Client: The target is an RrF2 family transcriptional regulator from bacteria.

Target sequence: MKFFTKSRYALRVMIELTRHHEQGNTPLRDIAASQNISLKYLEQIMAPLCRAGLVKGERGSQGGYRLALPPEHCTAGDILRAVEGNLAPVDCLAPDGIPCDFQKQCASVHFWSGLGACMERYADSVTLRDLAAERRSCARPAEEPASAE

Starting minibinder: GGPDPDEDLSERIARRASEAMLDVLEGLPPEQREMLREFMQEEYLAHGVESVEDVDRMFENQEDLRDFLRRYLSDEQIERVREKARRVVEAEQQ

Structure prediction before any mutation:
């Protein structure tokens, strides 16, 4: 099932890296401690984020991580795809999924395709900068700038 | 394939504890049982569970975990899941 443990911690880790972006690299142990997760699990999350070009690790005595892109150029959708592989709500719509013989005749396939498009649109509309700025806003989606203010 | 021969303690605990909860889940459809088993295995991994204290902290301090499980299980069943995990940890520490 998508958008559970791995996705949750991937978003939280990326938000933390954004908040510390100006302070340089963040050691992996510090991230694990602040997020209350094991180092081993954190490494499993960081590997796909690094492969997707969203974070950079540096070698050295302690090692450390930082964002590879400006926070305004990284979306929640980018993060979720990196750790989940895709945003498809059902397997038969996934890029590497096995097509169902009933897909053309399936009464629900158009619903799932529409839901998937909505999920991608929303996830891709939320930047990492938006997520990191949450401390004053509780529910201001980035669908429209507040032009009527 | 099967169990990874390089499986460390926390990975083994996560696998065994998630498998042990299947008895508690017998009243659920097979798809929901497997979904919950996979979910709990990953939660045990994320928290690096290796001790009874780790199990207790996880179940006591993670309100979102309890809220999610409550959609499928009673409070009594959730306590049985916790107890199964504690028993697995105790067995691995011998």
């Amino acid at each position: 099932m998508k958008f559970f443990t791995k996705s949750r911690y991937a978003l939280r880790v990326m938000i933390e890296l954004t908040r510390h972006h100006e302070q340089g690299n963040t050691p992996l142990r510090d991230i694990a401690a602040s997020q209350n997760i094991s180092l081993k699990y954190l490494e499993q999350i960081m590997a796909p984020l690094c492969r997707a070009g969203l974070v950079k690790g540096e070698r050295g005595s302690q090692g450390g991580y930082r964002l590879a892109l400006p926070p305004e150029h990284c979306t929640a959708g980018d993060i979720l795809r990196a750790v989940e592989g895709n945003l498809a709500p059902v397997d038969c719509l996934a890029p590497d999924g096995i097509p169902c013989d009933f897909q053309k005749q399936c009464a629900s396939v158009h619903f799932w395709s529409g839901l998937g498009a909505c999920m991608e649109r929303y996830a891709d509309s939320v930047t990492l900068r938006d997520l990191a700025a949450e401390r004053r806003s509780c529910a201001r989606p980035a669908e429209e700038p507040a032009s009527a203010e | 394939g099967g169990p990874d021969p390089d499986e460390d303690l926390s990975e083994r605990i996560a696998r065994r504890a998630s498998e042990a909860m299947l008895d508690v889940l017998e009243g659920l459809p097979p798809e929901q049982r497997e979904m919950l088993r996979e979910f709990m295995q990953e939660e045990y991994l994320a928290h690096g569970v290796e001790s009874v204290e780790d199990v207790d902290r996880m179940f006591e301090n993670q309100e979102d975990l309890r809220d999610f499980l409550r959609r499928y299980l009673s409070d009594e069943q959730i306590e049985r899941v916790r107890e199964k995990a504690r028993r697995v940890v105790e067995a691995e520490q011998q």

Consultant: All structures and binding changes here are computed predictions, not measurements.

Client: Binder Glu42 rests against target Thr5 and hydrogen-bonds to Tyr41. Binder Ala46 nestles against target Tyr9 and Tyr41, its backbone bonded to Ser38. Is Glu42Ile with Ala46Arg likely to harm binding?

Consultant: Yes, likely very harmful. No reliable bound structure emerges. Arginine may crowd the tyrosines, and isoleucine cannot supply glutamate's hydrogen bond.

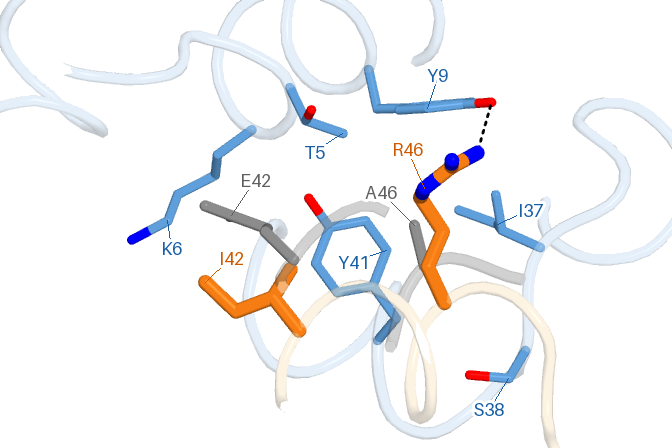
Glu42Ile and Ala46Arg, with old side chains gray, new ones orange, and target residues, including Tyr9 and Tyr41, blue. Each close-up shows one of several predicted models, with close polar atoms joined by dashes; some don't hold up in repeat predictions, and the text doesn't count them.

Client: Binder Gln62 grazes target Asn36, while binder Asp64 salt-bridges target Arg8. What's the likely effect of Gln62Asp with Asp64Glu?

Consultant: Likely a gain in binding, making this the best design so far. Both new acids pair with target Arg8, so the added salt bridge probably helps.

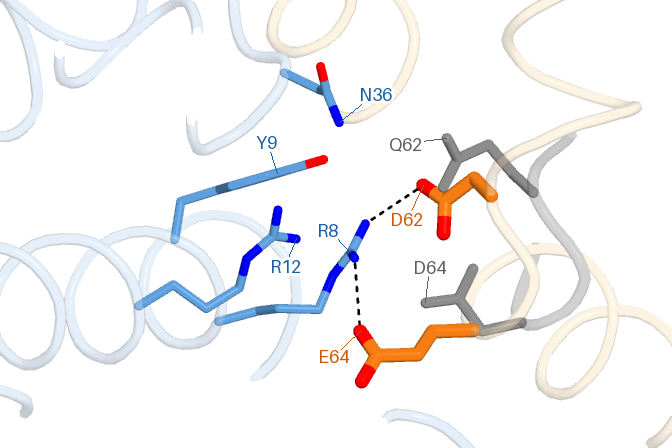
Gln62Asp and Asp64Glu with target Arg8 and Asn36.

Client: Binder Glu43 hydrogen-bonds to target Thr5 and, like binder Glu64, pairs with target Arg8. Would you expect Glu43Ile with Glu64Asp to destabilise the complex?

Consultant: Yes, it is likely much less stable, and the binder's placement becomes uncertain. Aspartate at 64 was tolerated in the starting design, so I suspect losing Glu43 matters more.

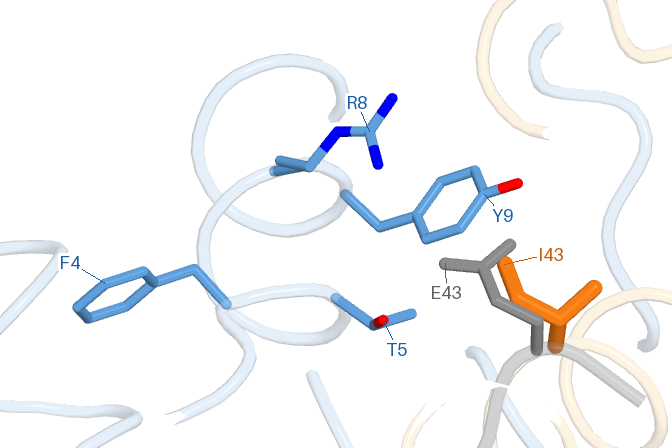
Glu43Ile with target Thr5 and Arg8.

Client: Binder Glu42 hydrogen-bonds to target Tyr41, and binder Phe68 lies against target Met1 and Phe4. Is Glu42Asn with Phe68Tyr likely to be harmful?

Consultant: Yes, likely harmful. Asn42 keeps target Thr5 but loses Tyr41; Tyr68 bonds to target Met1's backbone but leaves Phe4. Either loss could contribute.

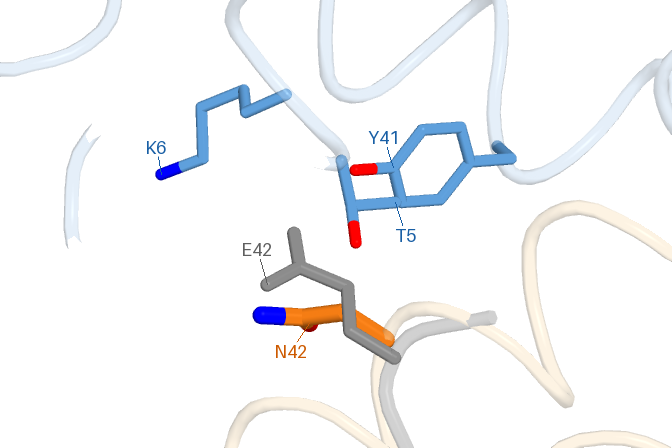
Glu42Asn with target Thr5, Lys6 and Tyr41.

Client: Binder Glu43 holds target Thr5 and Arg8, and binder Ala46 meets target Tyr9 and Tyr41. What should Glu43Thr with Ala46His do?

Consultant: Likely a large loss in binding, with no dependable docking. Threonine lacks the charge, and histidine may be too bulky.

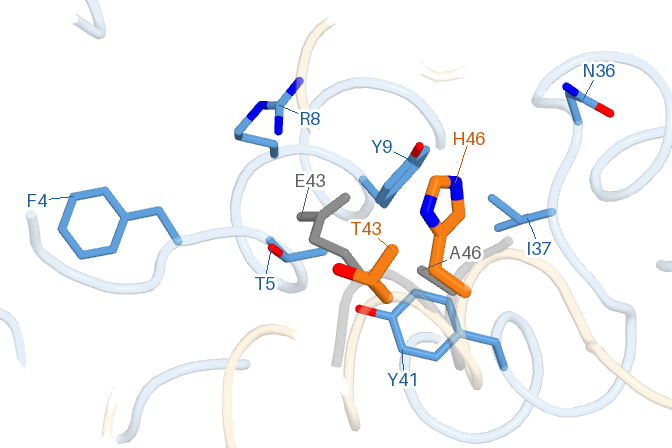
Glu43Thr and Ala46His with target Arg8, Tyr9 and Tyr41.

Client: Binder Glu38 has no lasting target contact, whereas binder Phe68 touches target Met1 and Phe4. Would Glu38Met with Phe68Leu destabilise the complex?

Consultant: Yes, it is likely destabilised. Neither new residue engages the target, and binder Phe39 also loses target Met1 and Phe4. The aromatic ring may have supported that hydrophobic cluster.

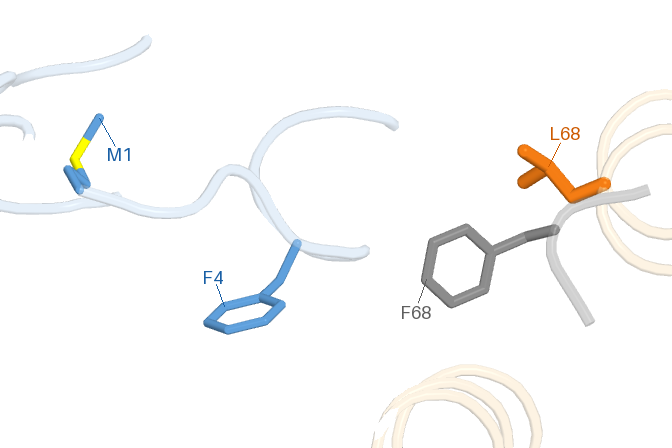
Phe68Leu with target Met1 and Phe4.

Client: Binder Leu45 brushes target Ser38 and Tyr41, and binder Asp62 pairs with target Arg8. Is Leu45Gln with Asp62Glu likely to hurt?

Consultant: No, likely neutral, so neither is kept. Gln45's backbone bonds to target Ser38, and the longer Glu62 switches to target Arg12, perhaps an even trade of salt bridges.

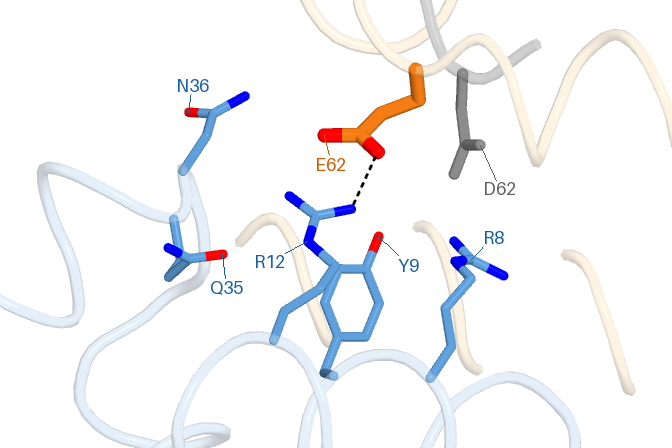
Asp62Glu with target Arg8 and Arg12.

Client: Binder Glu11 and Glu43 salt-bridge target Lys40 and Arg8, respectively. What's the likely effect of Glu11Gln with Glu43Ala?

Consultant: Likely a loss in binding. The modelled arrangement is too uncertain to read, but removing two acids plausibly weakens attraction to this basic surface.

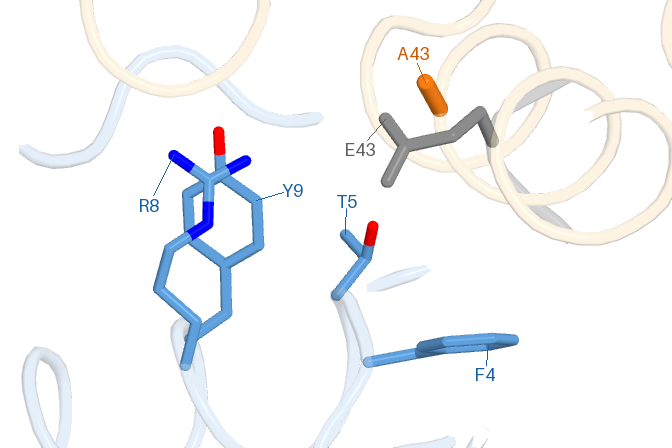
Glu43Ala with target Thr5 and Arg8.

Client: Binder Glu11 pairs with target Lys40, and binder Phe39 leans on target Met1 and Phe4. Would you expect Glu11Asp with Phe39Ser to destabilise the complex?

Consultant: No, it is likely stabilised, and both mutations carry forward. Asp11 keeps the salt bridge, while Ser39 makes only glancing contact. Packing shifts from target Met1 and Phe4 to Lys2 and Phe3. Serine may let that segment settle differently, though the contacts don't clearly explain the gain.

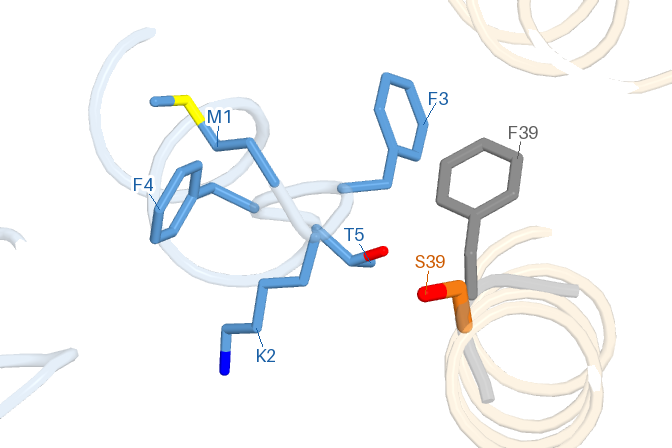
Phe39Ser with target Met1 through Thr5.

Client: Binder Ala46 sits against target Tyr9 and Tyr41, and binder Gly48, in the following loop, skims target Ser38. Is Ala46Ser with Gly48Asn likely to be harmful?

Consultant: Yes, likely very harmful, leaving no trustworthy complex. A hydroxyl may suit the aromatic niche poorly, or the loop may need glycine's flexibility.

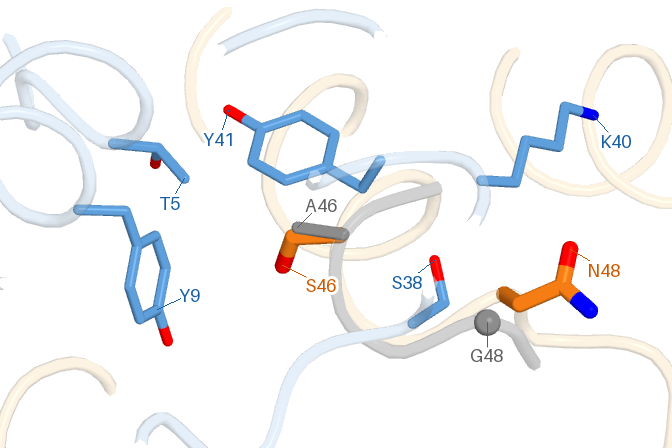
Ala46Ser and Gly48Asn with target Tyr9, Ser38 and Tyr41.

Client: Binder Glu42 touches target Thr5, Lys6 and Tyr41; binder Arg71 has no steady partner on the target. What's the likely effect of Glu42Asp with Arg71Phe?

Consultant: Likely a large gain in binding, and both join the best design so far. Asp42 keeps the hydrogen bond to target Tyr41 and adds a salt bridge to Lys6. Nearby, binder Ser39, Glu43 and Leu45 gain contacts with target Thr5, Tyr9 and Tyr41, respectively. The shorter acid may seat their helix better, although Phe71 could contribute without touching the target.

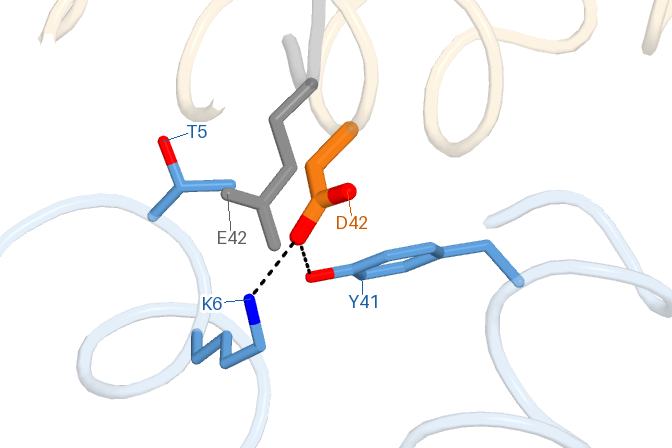
Glu42Asp with target Thr5, Lys6 and Tyr41.

Client: Binder Glu43 now bonds to target Thr5, Arg8 and Tyr9, while binder Leu65 only grazes target Phe4 and Arg8. Would Glu43Ile with Leu65Val destabilise the complex?

Consultant: Yes, likely severely. Ile43 hardly reaches the target, and Val65 makes no lasting contact. Binder Asp42's hydrogen bond and Asp62's salt bridge also disappear, suggesting that a wider polar network unravels.

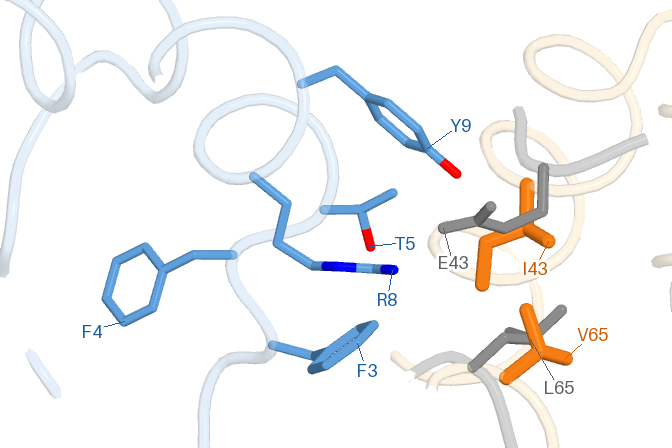
Glu43Ile and Leu65Val with target Thr5, Arg8 and Tyr9.

Client: Binder Asp62 pairs with target Arg8, and binder Tyr72 hydrogen-bonds to target Met1's backbone. Is Asp62Arg with Tyr72Gly likely to harm binding?

Consultant: Yes, likely very harmful. Both contacts vanish and the binder shifts, bringing its Arg66 near target Arg8. Charge repulsion may compound the lost bonds.

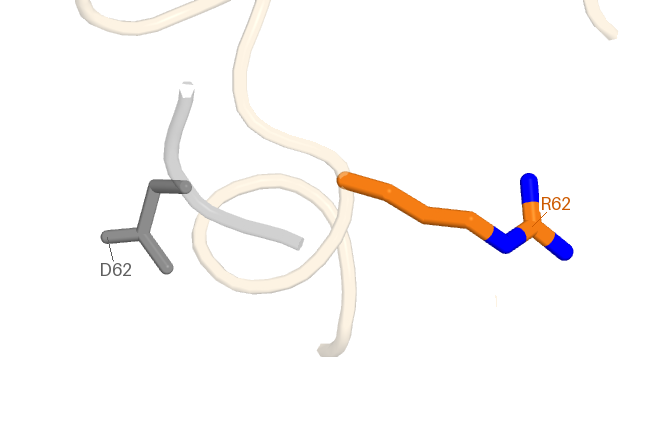
Asp62Arg, with the old binder overlaid on the new pose and no target residue near enough to draw.

Client: Binder Glu64 lies against target Phe4 and salt-bridges Arg8; binder Leu65 brushes both. What should Glu64Gln with Leu65Arg do?

Consultant: Likely a large loss in binding. Gln64 only skims target Arg8, Arg65 finds no partner, and binder Asp42 loses its polar bonds. Added positive charge probably suits this basic patch poorly.

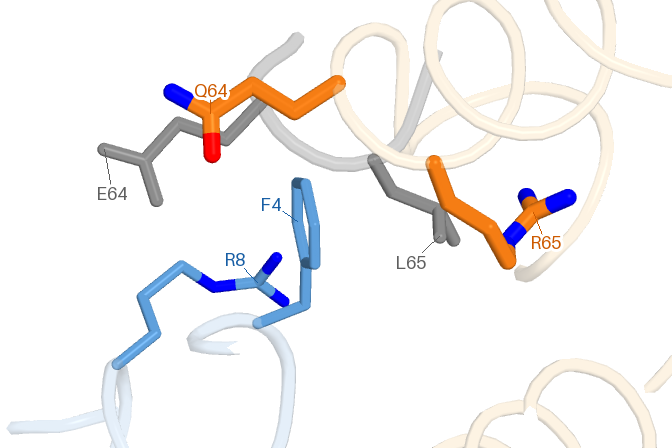
Glu64Gln and Leu65Arg with target Phe4 and Arg8.

Client: Binder Glu43 and Asp62 both salt-bridge target Arg8. Would you expect Glu43Arg with Asp62Val to destabilise the complex?

Consultant: Yes, it is likely greatly destabilised, with no convincing binding geometry. Target Arg8 loses two acidic partners and may repel the incoming arginine.

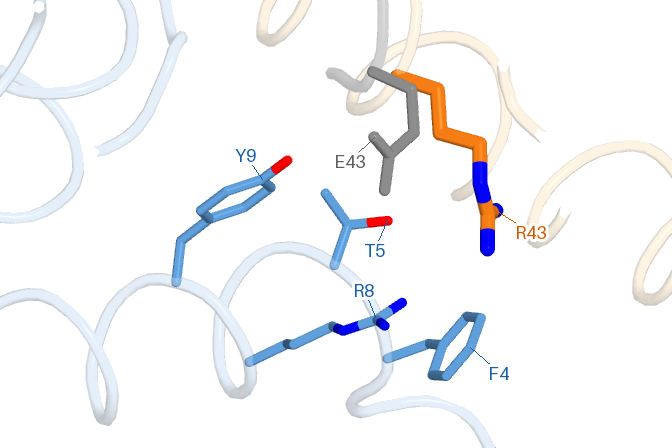
Glu43Arg with target Thr5, Arg8 and Tyr9.

Client: Binder Ala46 contacts target Tyr9, Ser38 and Tyr41, while binder Gly48 just reaches that serine. Is Ala46Leu with Gly48Leu likely to be harmful?

Consultant: Yes, likely very harmful. The binder cannot be placed reliably. Leucine is hydrophobic, but its bulk may block the close backbone approach to target Ser38.

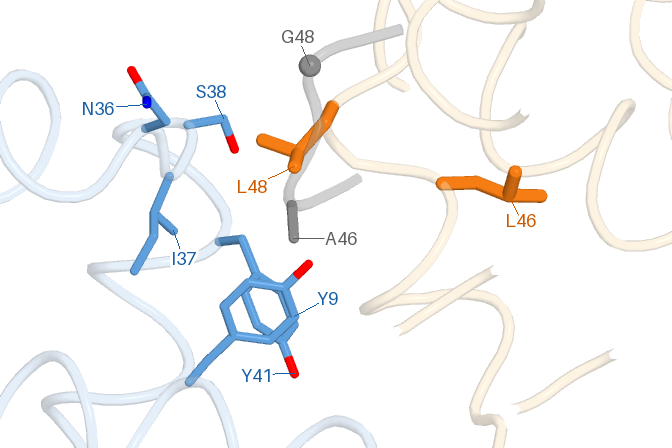
Ala46Leu and Gly48Leu overlaid on the earlier design's pose, with target Tyr9, Ser38 and Tyr41.

Client: Binder Ser39's backbone bonds to target Thr5, and binder Asp42 bonds to target Lys6 and Tyr41. What's the likely effect of Ser39Asn with Asp42Val?

Consultant: Likely a loss in binding. Asn39 hydrogen-bonds to target Thr5, and Val42 still touches target Thr5 and Tyr41. The acid's salt bridge and hydrogen bond are gone, which probably explains the decline.

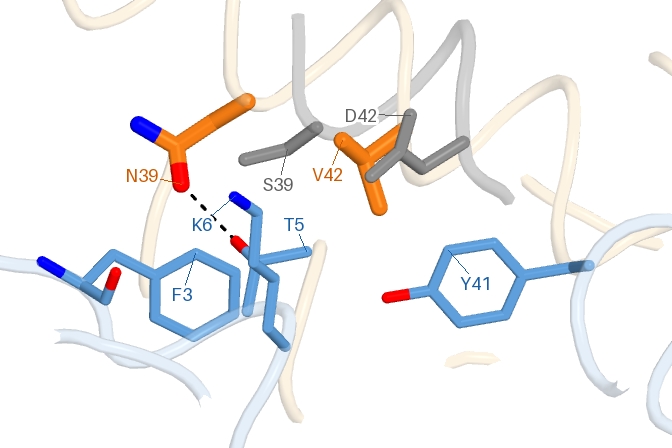
Ser39Asn and Asp42Val with target Thr5, Lys6 and Tyr41.

Client: Which mutant is best overall?

Consultant: The one carrying Glu11Asp, Phe39Ser, Glu42Asp, Gln62Asp, Asp64Glu and Arg71Phe. It is predicted to bind far better than the starting design, with a confidently modelled interface.

Final sequence: GGPDPDEDLSDRIARRASEAMLDVLEGLPPEQREMLRESMQDEYLAHGVESVEDVDRMFENDEELRDFLRFYLSDEQIERVREKARRVVEAEQQ

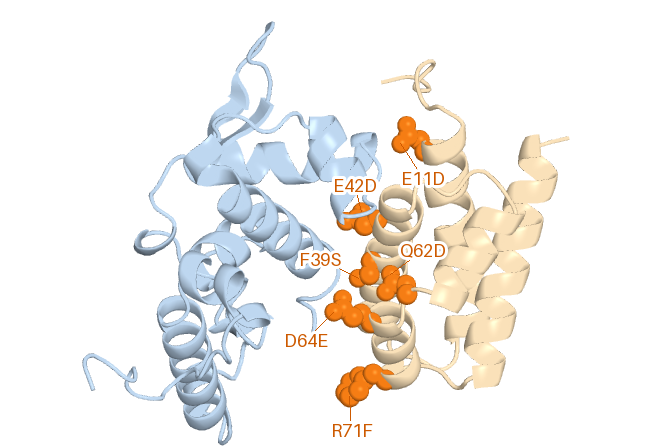
The final complex, with the target pale blue, the binder pale orange and side chains that differ from the start as orange spheres.

Client: What does this target want from a binder?

Consultant: The predictions favor acids facing its basic residues. Binder Glu43, Asp62 and Glu64 surround target Arg8, binder Asp8 and Asp11 meet target Lys40, and a short acid at binder position 42 links target Lys6 and Tyr41.

The binder's second helix carries the core. Its Glu43 also hydrogen-bonds to target Thr5 and Tyr9, its small Ala46 fits against the target's tyrosines, and the backbones of its Leu45 and Ala46 hold target Ser38. Aromatic binder residues Phe68 and Tyr72 engage target Phe4 and Met1, while serine suffices at binder position 39.

The predictions argue against removing the binder's acids at 42 or 43, enlarging its Ala46 or Gly48, or placing positive charge near target Arg8. Because the mutations come in pairs, each single-position preference remains an inference.